The target is an endonuclease domain-containing protein from Hymenobacter: MYTTDAKQWAKSSKEYARANRKDPTPAEKHLWQELRAHKLGVQFRRQHAIQQFIVDFVCLQAWLIIEVDGSIHDDVSQAEYDGGRTHDLQEAGFLVLRFTNEDVLHNTPQVLHTIIEHLKMLLPTY

The starting design is an 81-residue minibinder: QRRRRYIKERDLERLIEESLASGDEAGGLAEFRRKLQEALAEEGIEEEDYDEEDEDVVYVSREEAMVKYILAVREAKRRAR

Predicted complex (target, then binder):
């Protein structure tokens, strides 16, 4: 359930995110090493709360979210949930990029290329 | 620019709460930006002292703070409807 106080909601969302952060997957660990420490020239955050969602990675400056799907299951319910989550984040103002675990782990250069191309589009001075 | 200054996330949250508590949007974004500038100057730390891996004390840059303010204002407006 959710809180009923908007100020408490905002504060609880951050505390909720901290309390509900999960251990990163191998793919998430792998990608973070490429995103951390301004390696792409911008600040990324991992496991960050945006509204009621905890996103894998975000560049707030660019309004860019990156999600690494651990979908090893062709579960229709999971696909519908991910679509609704993406829609809500997009309505909040973010662009959402999704990559599979396989792409992150085994096609890292292409993943980074895609991220960089979106940063160029989202931050014209990039 | 390359000289980033950071403030503690809890200080930012207080600044945002105070801005929203004034109740009226008059001067909202510009006033928030000015107060954020003052807080960064008075209580901020420079990038050299910033520890990205510190999970106990979270620091926020100016650019990130503005985004968080915008998100908070949008949420407050949605709730008020």
């Amino acid at each position: 359930m959710y809180t009923t106080d908007a100020k408490q909601w905002a504060k609880s969302s951050k505390e909720y995110a901290r309390a509900n952060r999960k251990d990163p997957t191998p793919a998430e660990k792998h990608l973070w090493q490429e995103l951390r420490a301004h390696k792409l020239g911008v600040q990324f955050r991992r496991q960050h709360a945006i509204q009621q969602f905890i996103v894998d990675f975000v560049c707030l400056q660019a309004w860019l979210i990156i999600e690494v799907d651990g979908s090893i299951h062709d579960d229709v319910s999971q696909a519908e949930y991910d679509g609704g989550r993406t829609h809500d984040l997009q309505e909040a103002g973010f662009l959402v990029l999704r990559f599979t675990n396989e792409d992150v782990l085994h096609n890292t250069p292409q993943v980074l290329h895609t991220i960089i191309e979106h940063l160029k589009m989202l931050l014209p001075t990039y | 620019q390359r000289r980033r200054r950071y403030i503690k996330e809890r200080d930012l949250e207080r600044l945002i709460e105070e801005s929203l508590a004034s109740g009226d949007e008059a001067g909202g974004l510009a006033e928030f930006r000015r107060k954020l500038q003052e807080a960064l100057a008075e209580e901020g730390i420079e990038e050299e002292d910033y520890d990205e891996e510190d999970e106990d004390v979270v620091y926020v840059s100016r650019e990130e703070a503005m985004v968080k303010y915008i998100l908070a204002v949008r949420e407050a407006k949605r709730r008020a409807r």

The site combines a basic stretch of the target (Arg36, Arg45, Arg46), met by binder glutamates, with a hydrophobic patch (Leu60, Trp63, Phe94), covered by the binder's third helix. Every structure and change in binding described here is predicted, not measured. Each candidate mutates the parent, the best binder so far.

## Candidate 1

Do tyrosine, aspartate and leucine in place of Arg74, Glu75 and Ala76 give better affinity than the parent has? Yes, predicted affinity is better, and this becomes the parent.

In the third helix, Arg74 hydrogen-bonds to the backbone of target Ala92, whereas Tyr74 rests against that residue. Asp75 only grazes target Gln51, and Leu76 has no lasting partner. A ring may suit this edge of the hydrophobic patch, but the three mutations share the credit.

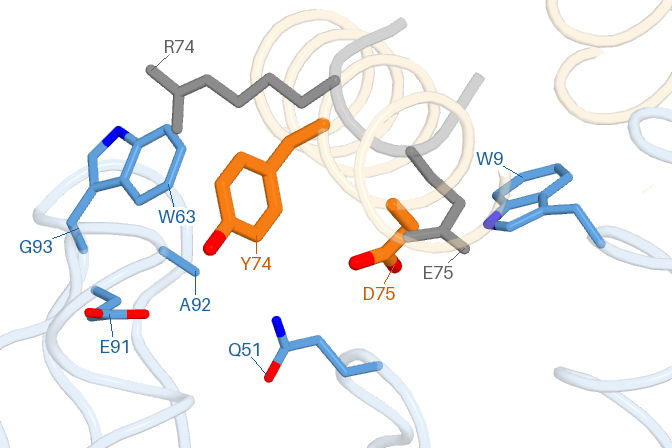
Tyrosine and aspartate in place of Arg74 and Glu75 near target Gln51 and Ala92, with old side chains gray, new ones orange and target residues blue. Only one of the repeated predictions is pictured each time, with dashes for its possible hydrogen bonds; some don't hold up in repeat predictions, and the text doesn't count them.

## Candidate 2

Does aspartate in place of Glu53 improve recognition of the target? No; predicted recognition is essentially unaffected, and the parent stays.

The shorter loop residue stops packing against target Trp32 but keeps the hydrogen bond to it and the salt bridges to target Arg36 and Arg46. The carboxylate seems to matter more than its reach.

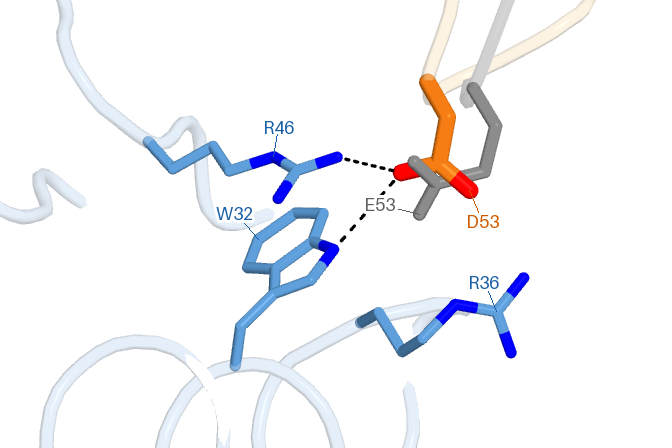
Aspartate in place of Glu53, with target Trp32, Arg36 and Arg46.

## Candidate 3

Would glutamate in place of Lys68 be a step backward? No, it is a predicted step forward, and is kept.

Both third-helix residues hydrogen-bond to target His48 and touch target Leu60, but glutamate adds a salt bridge to target Lys14, the likely source of the gain. Binder Glu9 and Glu13 also pair up with target Arg18.

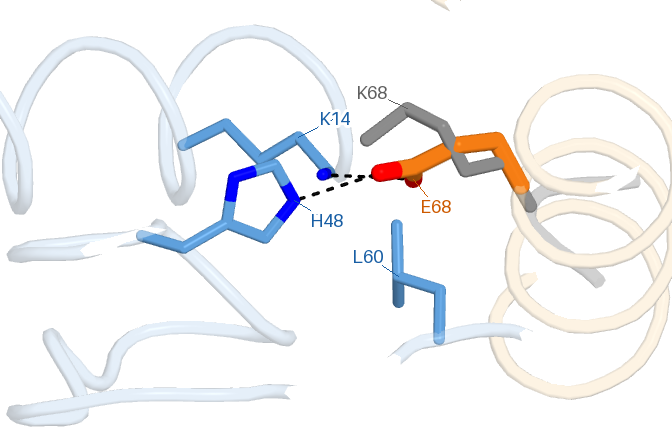
Glutamate in place of Lys68, with target Lys14, His48 and Leu60.

## Candidate 4

What does valine in place of Leu76 do to binding? It leaves computed binding about unchanged, and is not adopted.

In this parent, Leu76 lies against target Ala6 and Lys7. The shorter valine loses both contacts, suggesting that they contribute little.

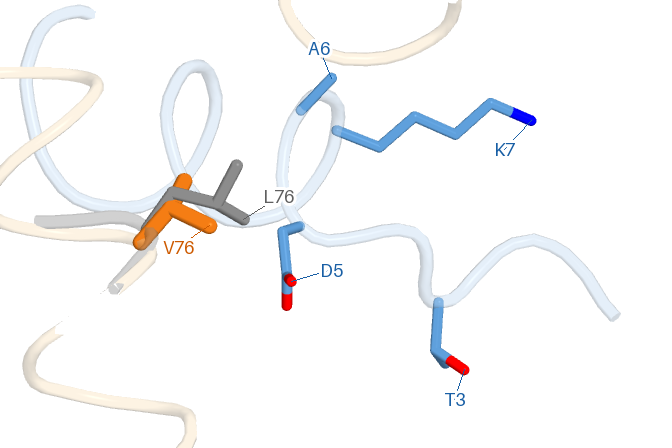
Valine in place of Leu76, with target Ala6 and Lys7.

## Candidate 5

Does the variant with tyrosine in place of Val67 retain less affinity than the parent? Yes, it is predicted to retain far less, and is dropped.

Val67, in the third helix, nestles against target Leu60 and Trp63. The variant cannot be placed reliably on the target, plausibly because a bulky phenol does not fit there.

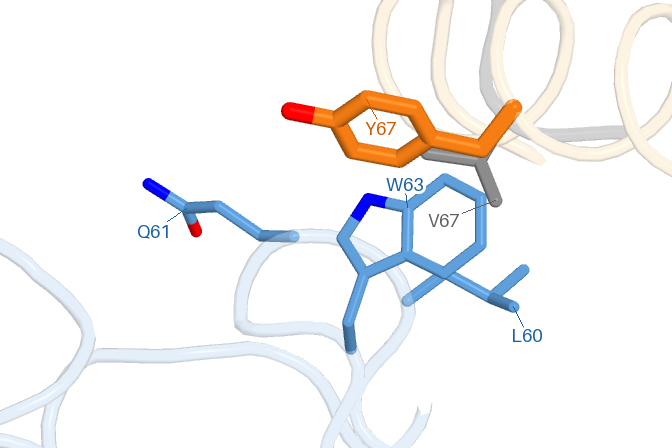
Tyrosine in place of Val67, with target Leu60, Gln61 and Trp63.

## Candidate 6

Do tryptophan, histidine and glutamate in place of Ala21, Glu55 and Arg79 give better affinity? No, modelled affinity is poorer, so the parent stands.

Trp21 in the first helix gains packing against target Thr4 and Lys7, while loop residue 55 loses a faint contact with target Arg46. Glu79 still touches target Ala6 but lacks arginine's contact with target Trp9 and hydrogen bond to target Ser13. Binder Tyr50 and Glu52 lose hydrogen bonds too, so the losses may outweigh the new packing.

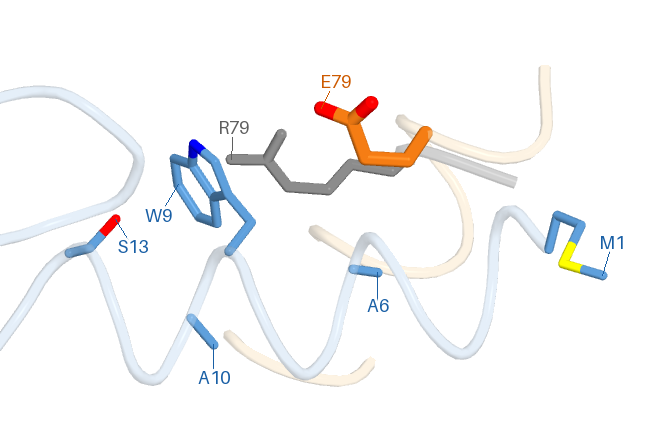
Glutamate in place of Arg79, with target Ala6, Trp9 and Ser13.

## Candidate 7

Do methionine, phenylalanine and lysine in place of Tyr6, Leu71 and Leu76 improve recognition? No, predicted recognition worsens greatly, and none is kept.

No dependable binding arrangement emerges. Tyr6, in the first strand, only brushes the target, and Leu76 has already tolerated valine. Leu71 sits against target Trp63 and Phe94, so crowding by phenylalanine is a reasonable but unproven explanation.

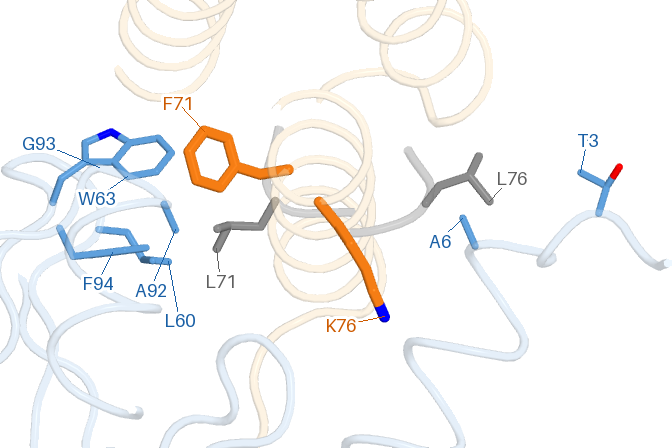
Phenylalanine and lysine in place of Leu71 and Leu76, with target Ala6, Trp63 and Phe94.

## Candidate 8

Would asparagine, aspartate and glutamate in place of Glu43, Glu47 and Arg62 be a step backward? No, the prediction is a step forward, and this becomes the parent.

These positions, in the second helix, a loop and the third helix, have no stable target contact before or after, so direct contacts do not explain the gain. Elsewhere, binder Arg4 gains packing against target His38, and the first helix trades contacts around target Ala6 and Lys7.

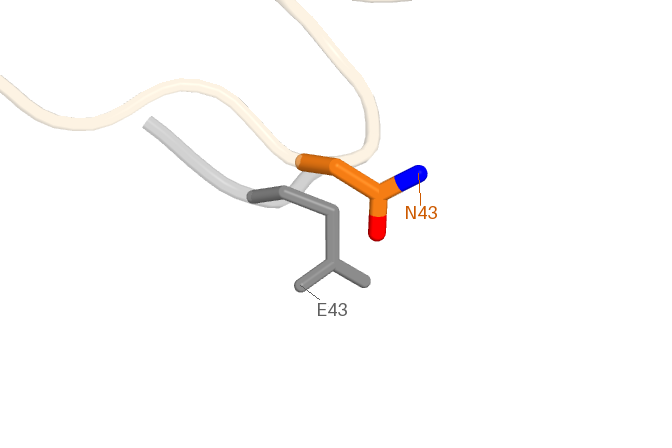
Asparagine in place of Glu43, with no target residue near enough to draw.

## Candidate 9

What do glutamine, threonine and alanine in place of Glu53, Tyr59 and Val67 do to binding? They severely impair predicted binding, and are discarded.

Neutral Gln53 loses the salt bridges to target Arg36 and Arg46 and the hydrogen bond to target Trp32. Thr59 preserves the second strand's backbone hydrogen bond to target Arg45, and Ala67 still meets target Leu60 and Trp63. Since aspartate is tolerated at 53, lost charge is a likely cause, though alanine's smaller surface may contribute.

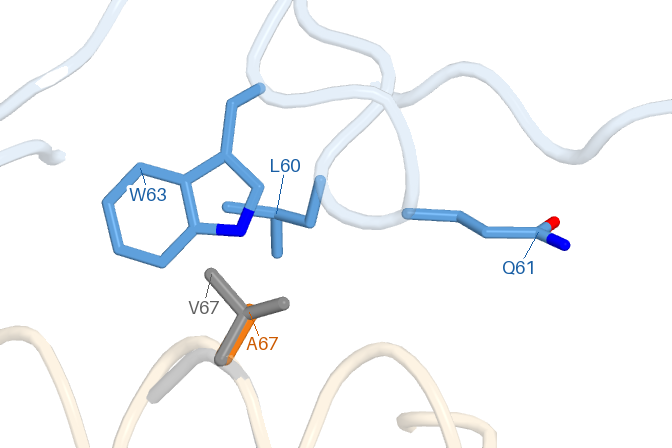
Alanine in place of Val67, with target Leu60 and Trp63.

## Candidate 10

Does the variant with aspartates in place of Glu9 and Glu13, and arginine in place of Glu63, retain less affinity? Yes, far less is expected, and the parent stays.

In the parent's first helix, Glu9 touches target Lys14 and pairs with target Arg18, while Glu13 touches target Ala10. Glu63, in the third helix, meets target Gln61. The variant finds no convincing placement; shortened reach or a new positive charge near a basic surface could be responsible.

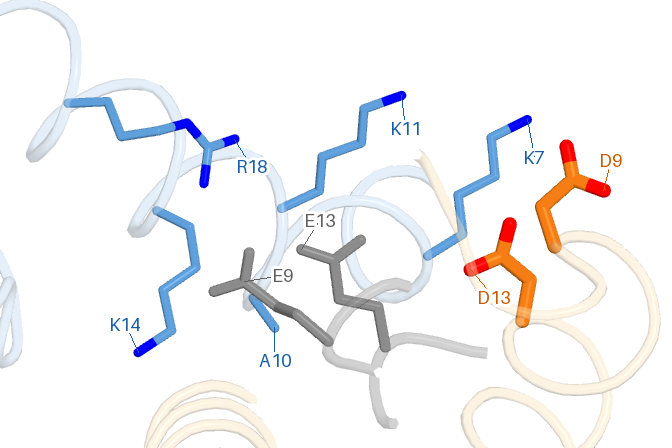
Aspartates in place of Glu9 and Glu13, laid onto the parent's pose, with target Ala10, Lys14 and Arg18.

## Candidate 11

Do lysine, histidine and tyrosine in place of Glu55, Tyr74 and Arg78 give better affinity? No, computed affinity is poorer, and they are dropped.

Residue 55 stays out of contact, His74 keeps tyrosine's packing against target Ala92, and Tyr78 loses a glancing contact with target Gln51. Binder Ala72 also leaves target Trp9. These modest shifts point to no single cause.

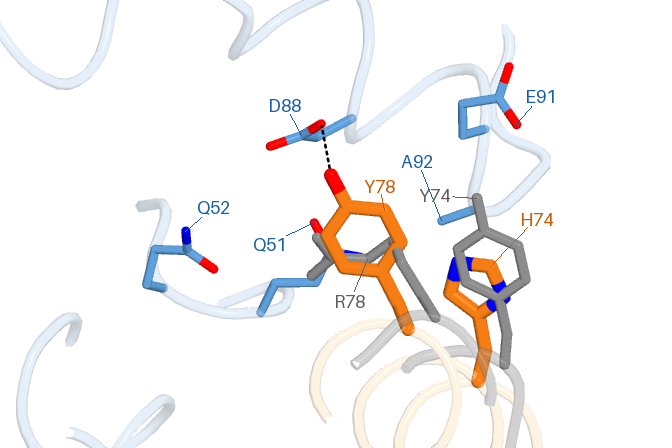
Histidine and tyrosine in place of Tyr74 and Arg78, with target Gln51 and Ala92.

## Candidate 12

Does methionine in place of Glu13 confer improved recognition? No; modelled recognition is about the same, and the parent remains.

Methionine keeps the contact with target Ala10 and adds one with target Lys14. Position 13 apparently does not need a charge in this parent.

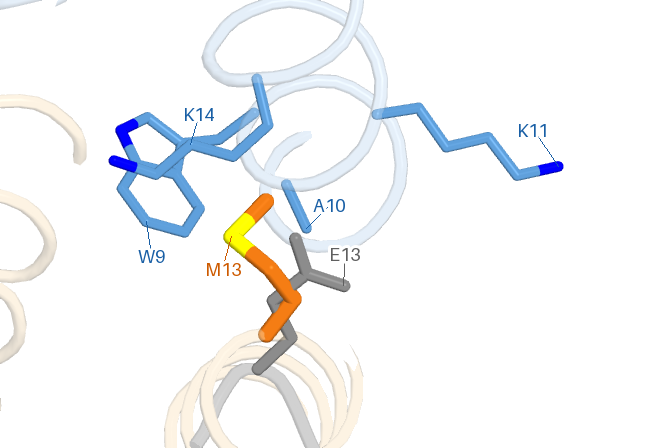
Methionine in place of Glu13, with target Ala10 and Lys14.

## Candidate 13

Would serine in place of Val60 be a step backward? Yes, predicted binding worsens, so valine stays.

Val60, in the second strand, hardly reaches target Arg45. Serine hydrogen-bonds to that arginine, but binder Tyr50 loses its own bond to it. The exchange may gain little while sacrificing valine's preference for strand structure.

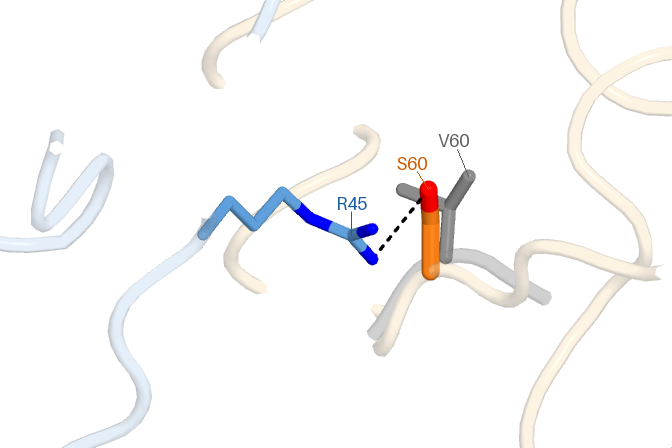
Serine in place of Val60, with target Arg45.

## Candidate 14

What do valines in place of Ile16 and Leu71, with glycine in place of Glu64, do to binding? They sharply impair computed binding, and are not kept.

In the parent, Ile16 of the first helix touches target Trp9, and Leu71 covers target Trp63 and Phe94. Glu64 of the third helix forms a salt bridge with target Arg45. The variant yields no trustworthy complex, perhaps because all three side chains shrink and glycine also loosens the helix.

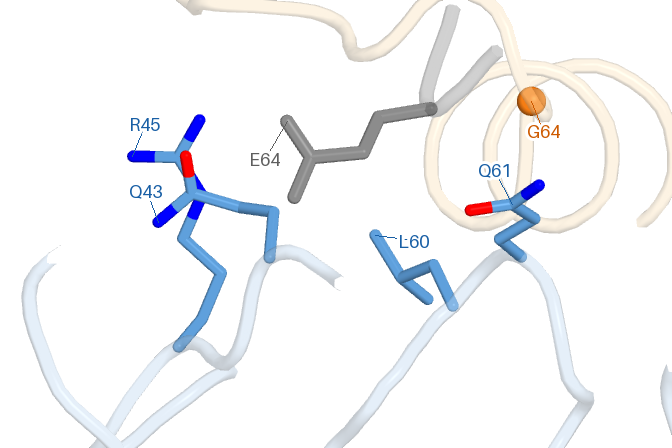
Glycine in place of Glu64, laid onto the parent's pose, with target Gln43, Arg45 and Leu60.

## Candidate 15

Does the variant with leucines in place of Glu13 and Arg78, and phenylalanine in place of Val67, retain less affinity? Yes, much less by prediction, and it is set aside.

Residue 13 moves from target Ala10 to target Trp9 and Lys14, and residue 78 still skims target Gln51. Phe67 keeps valine's partners and adds target Gln61. Given the result with tyrosine, this ring is the likeliest culprit: more contact need not mean a better fit.

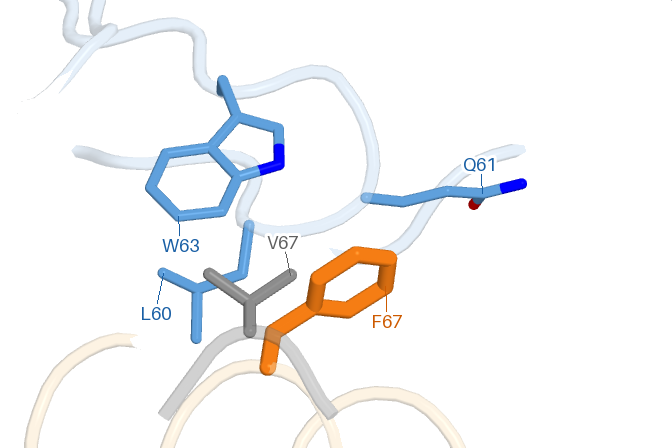
Phenylalanine in place of Val67, with target Leu60, Gln61 and Trp63.

## Candidate 16

Does valine in place of Leu76 give better affinity than the current parent has? No, predicted affinity is about equal, and leucine stays.

Leu76 now touches target Tyr2, while valine has no regular partner. Once again, packing from this position appears dispensable.

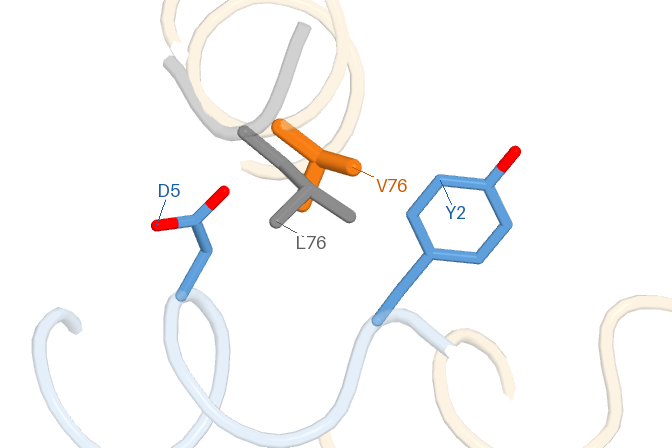
Valine in place of Leu76, with target Tyr2 and Asp5.

## Candidate 17

Do glutamate, arginine and alanine in place of Asp47, Tyr74 and Leu76 improve recognition? No, predicted recognition worsens, and the parent stands.

All three restore starting residues. Glu47 grazes target His38, Arg74 swaps packing against target Ala92 for a hydrogen bond to its backbone, and Ala76 loses target Tyr2. Since valine at 76 loses that contact harmlessly, suspicion falls on removing Tyr74, although that mutation is not isolated.

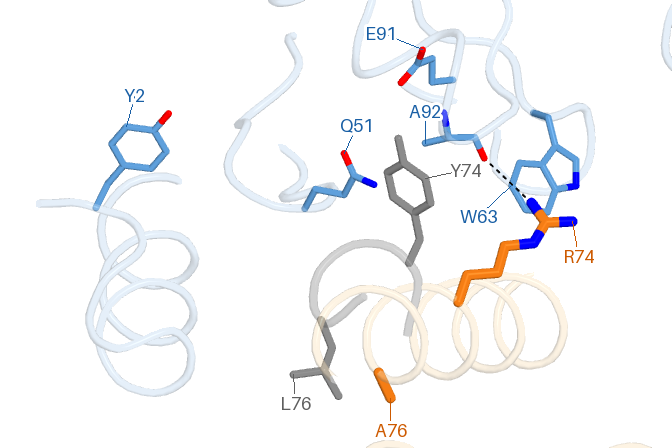
Arginine and alanine in place of Tyr74 and Leu76, with target Tyr2 and Ala92.

## What the target favors

Candidate 8 is the best overall, predicted to bind far better than the start through a confidently modelled interface. It carries Asn43, Asp47, Glu62, Glu68, Tyr74, Asp75 and Leu76: QRRRRYIKERDLERLIEESLASGDEAGGLAEFRRKLQEALAENGIEDEDYDEEDEDVVYVSEEEAMVEYILAVYDLKRRAR

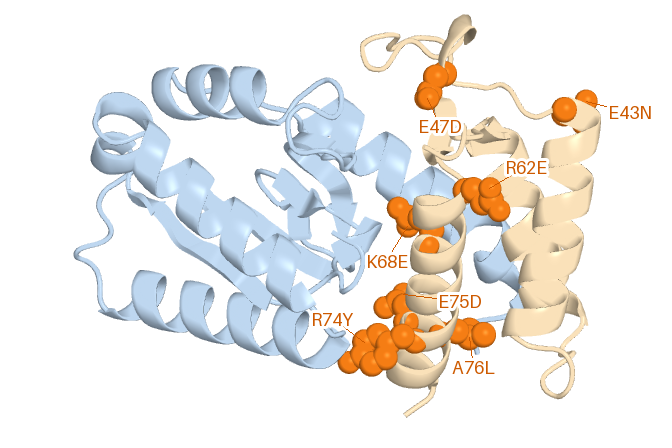
The final complex, with the target pale blue, the binder pale orange and side chains that differ from the start as orange spheres.

The predictions favor acidic binder residues facing the target's basic ones. The clearest case is Glu68, opposite target Lys14. Either acid serves at 53, opposite target Arg36 and Arg46, while Glu64 and Glu9 pair with target Arg45 and Arg18.

Over the hydrophobic patch, they favor moderately sized aliphatic side chains, as in binder Val67, Ile70 and Leu71, and probably tyrosine at 74. Valine is preferred to serine at 60, beside the backbone hydrogen bond from residue 59, whereas positions 13 and 76 allow some variation.

The predictions argue against aromatic bulk at 67. Less certainly, because those mutations come in groups, they also argue against neutralizing 53, removing the side chain at 64 or resizing Leu71.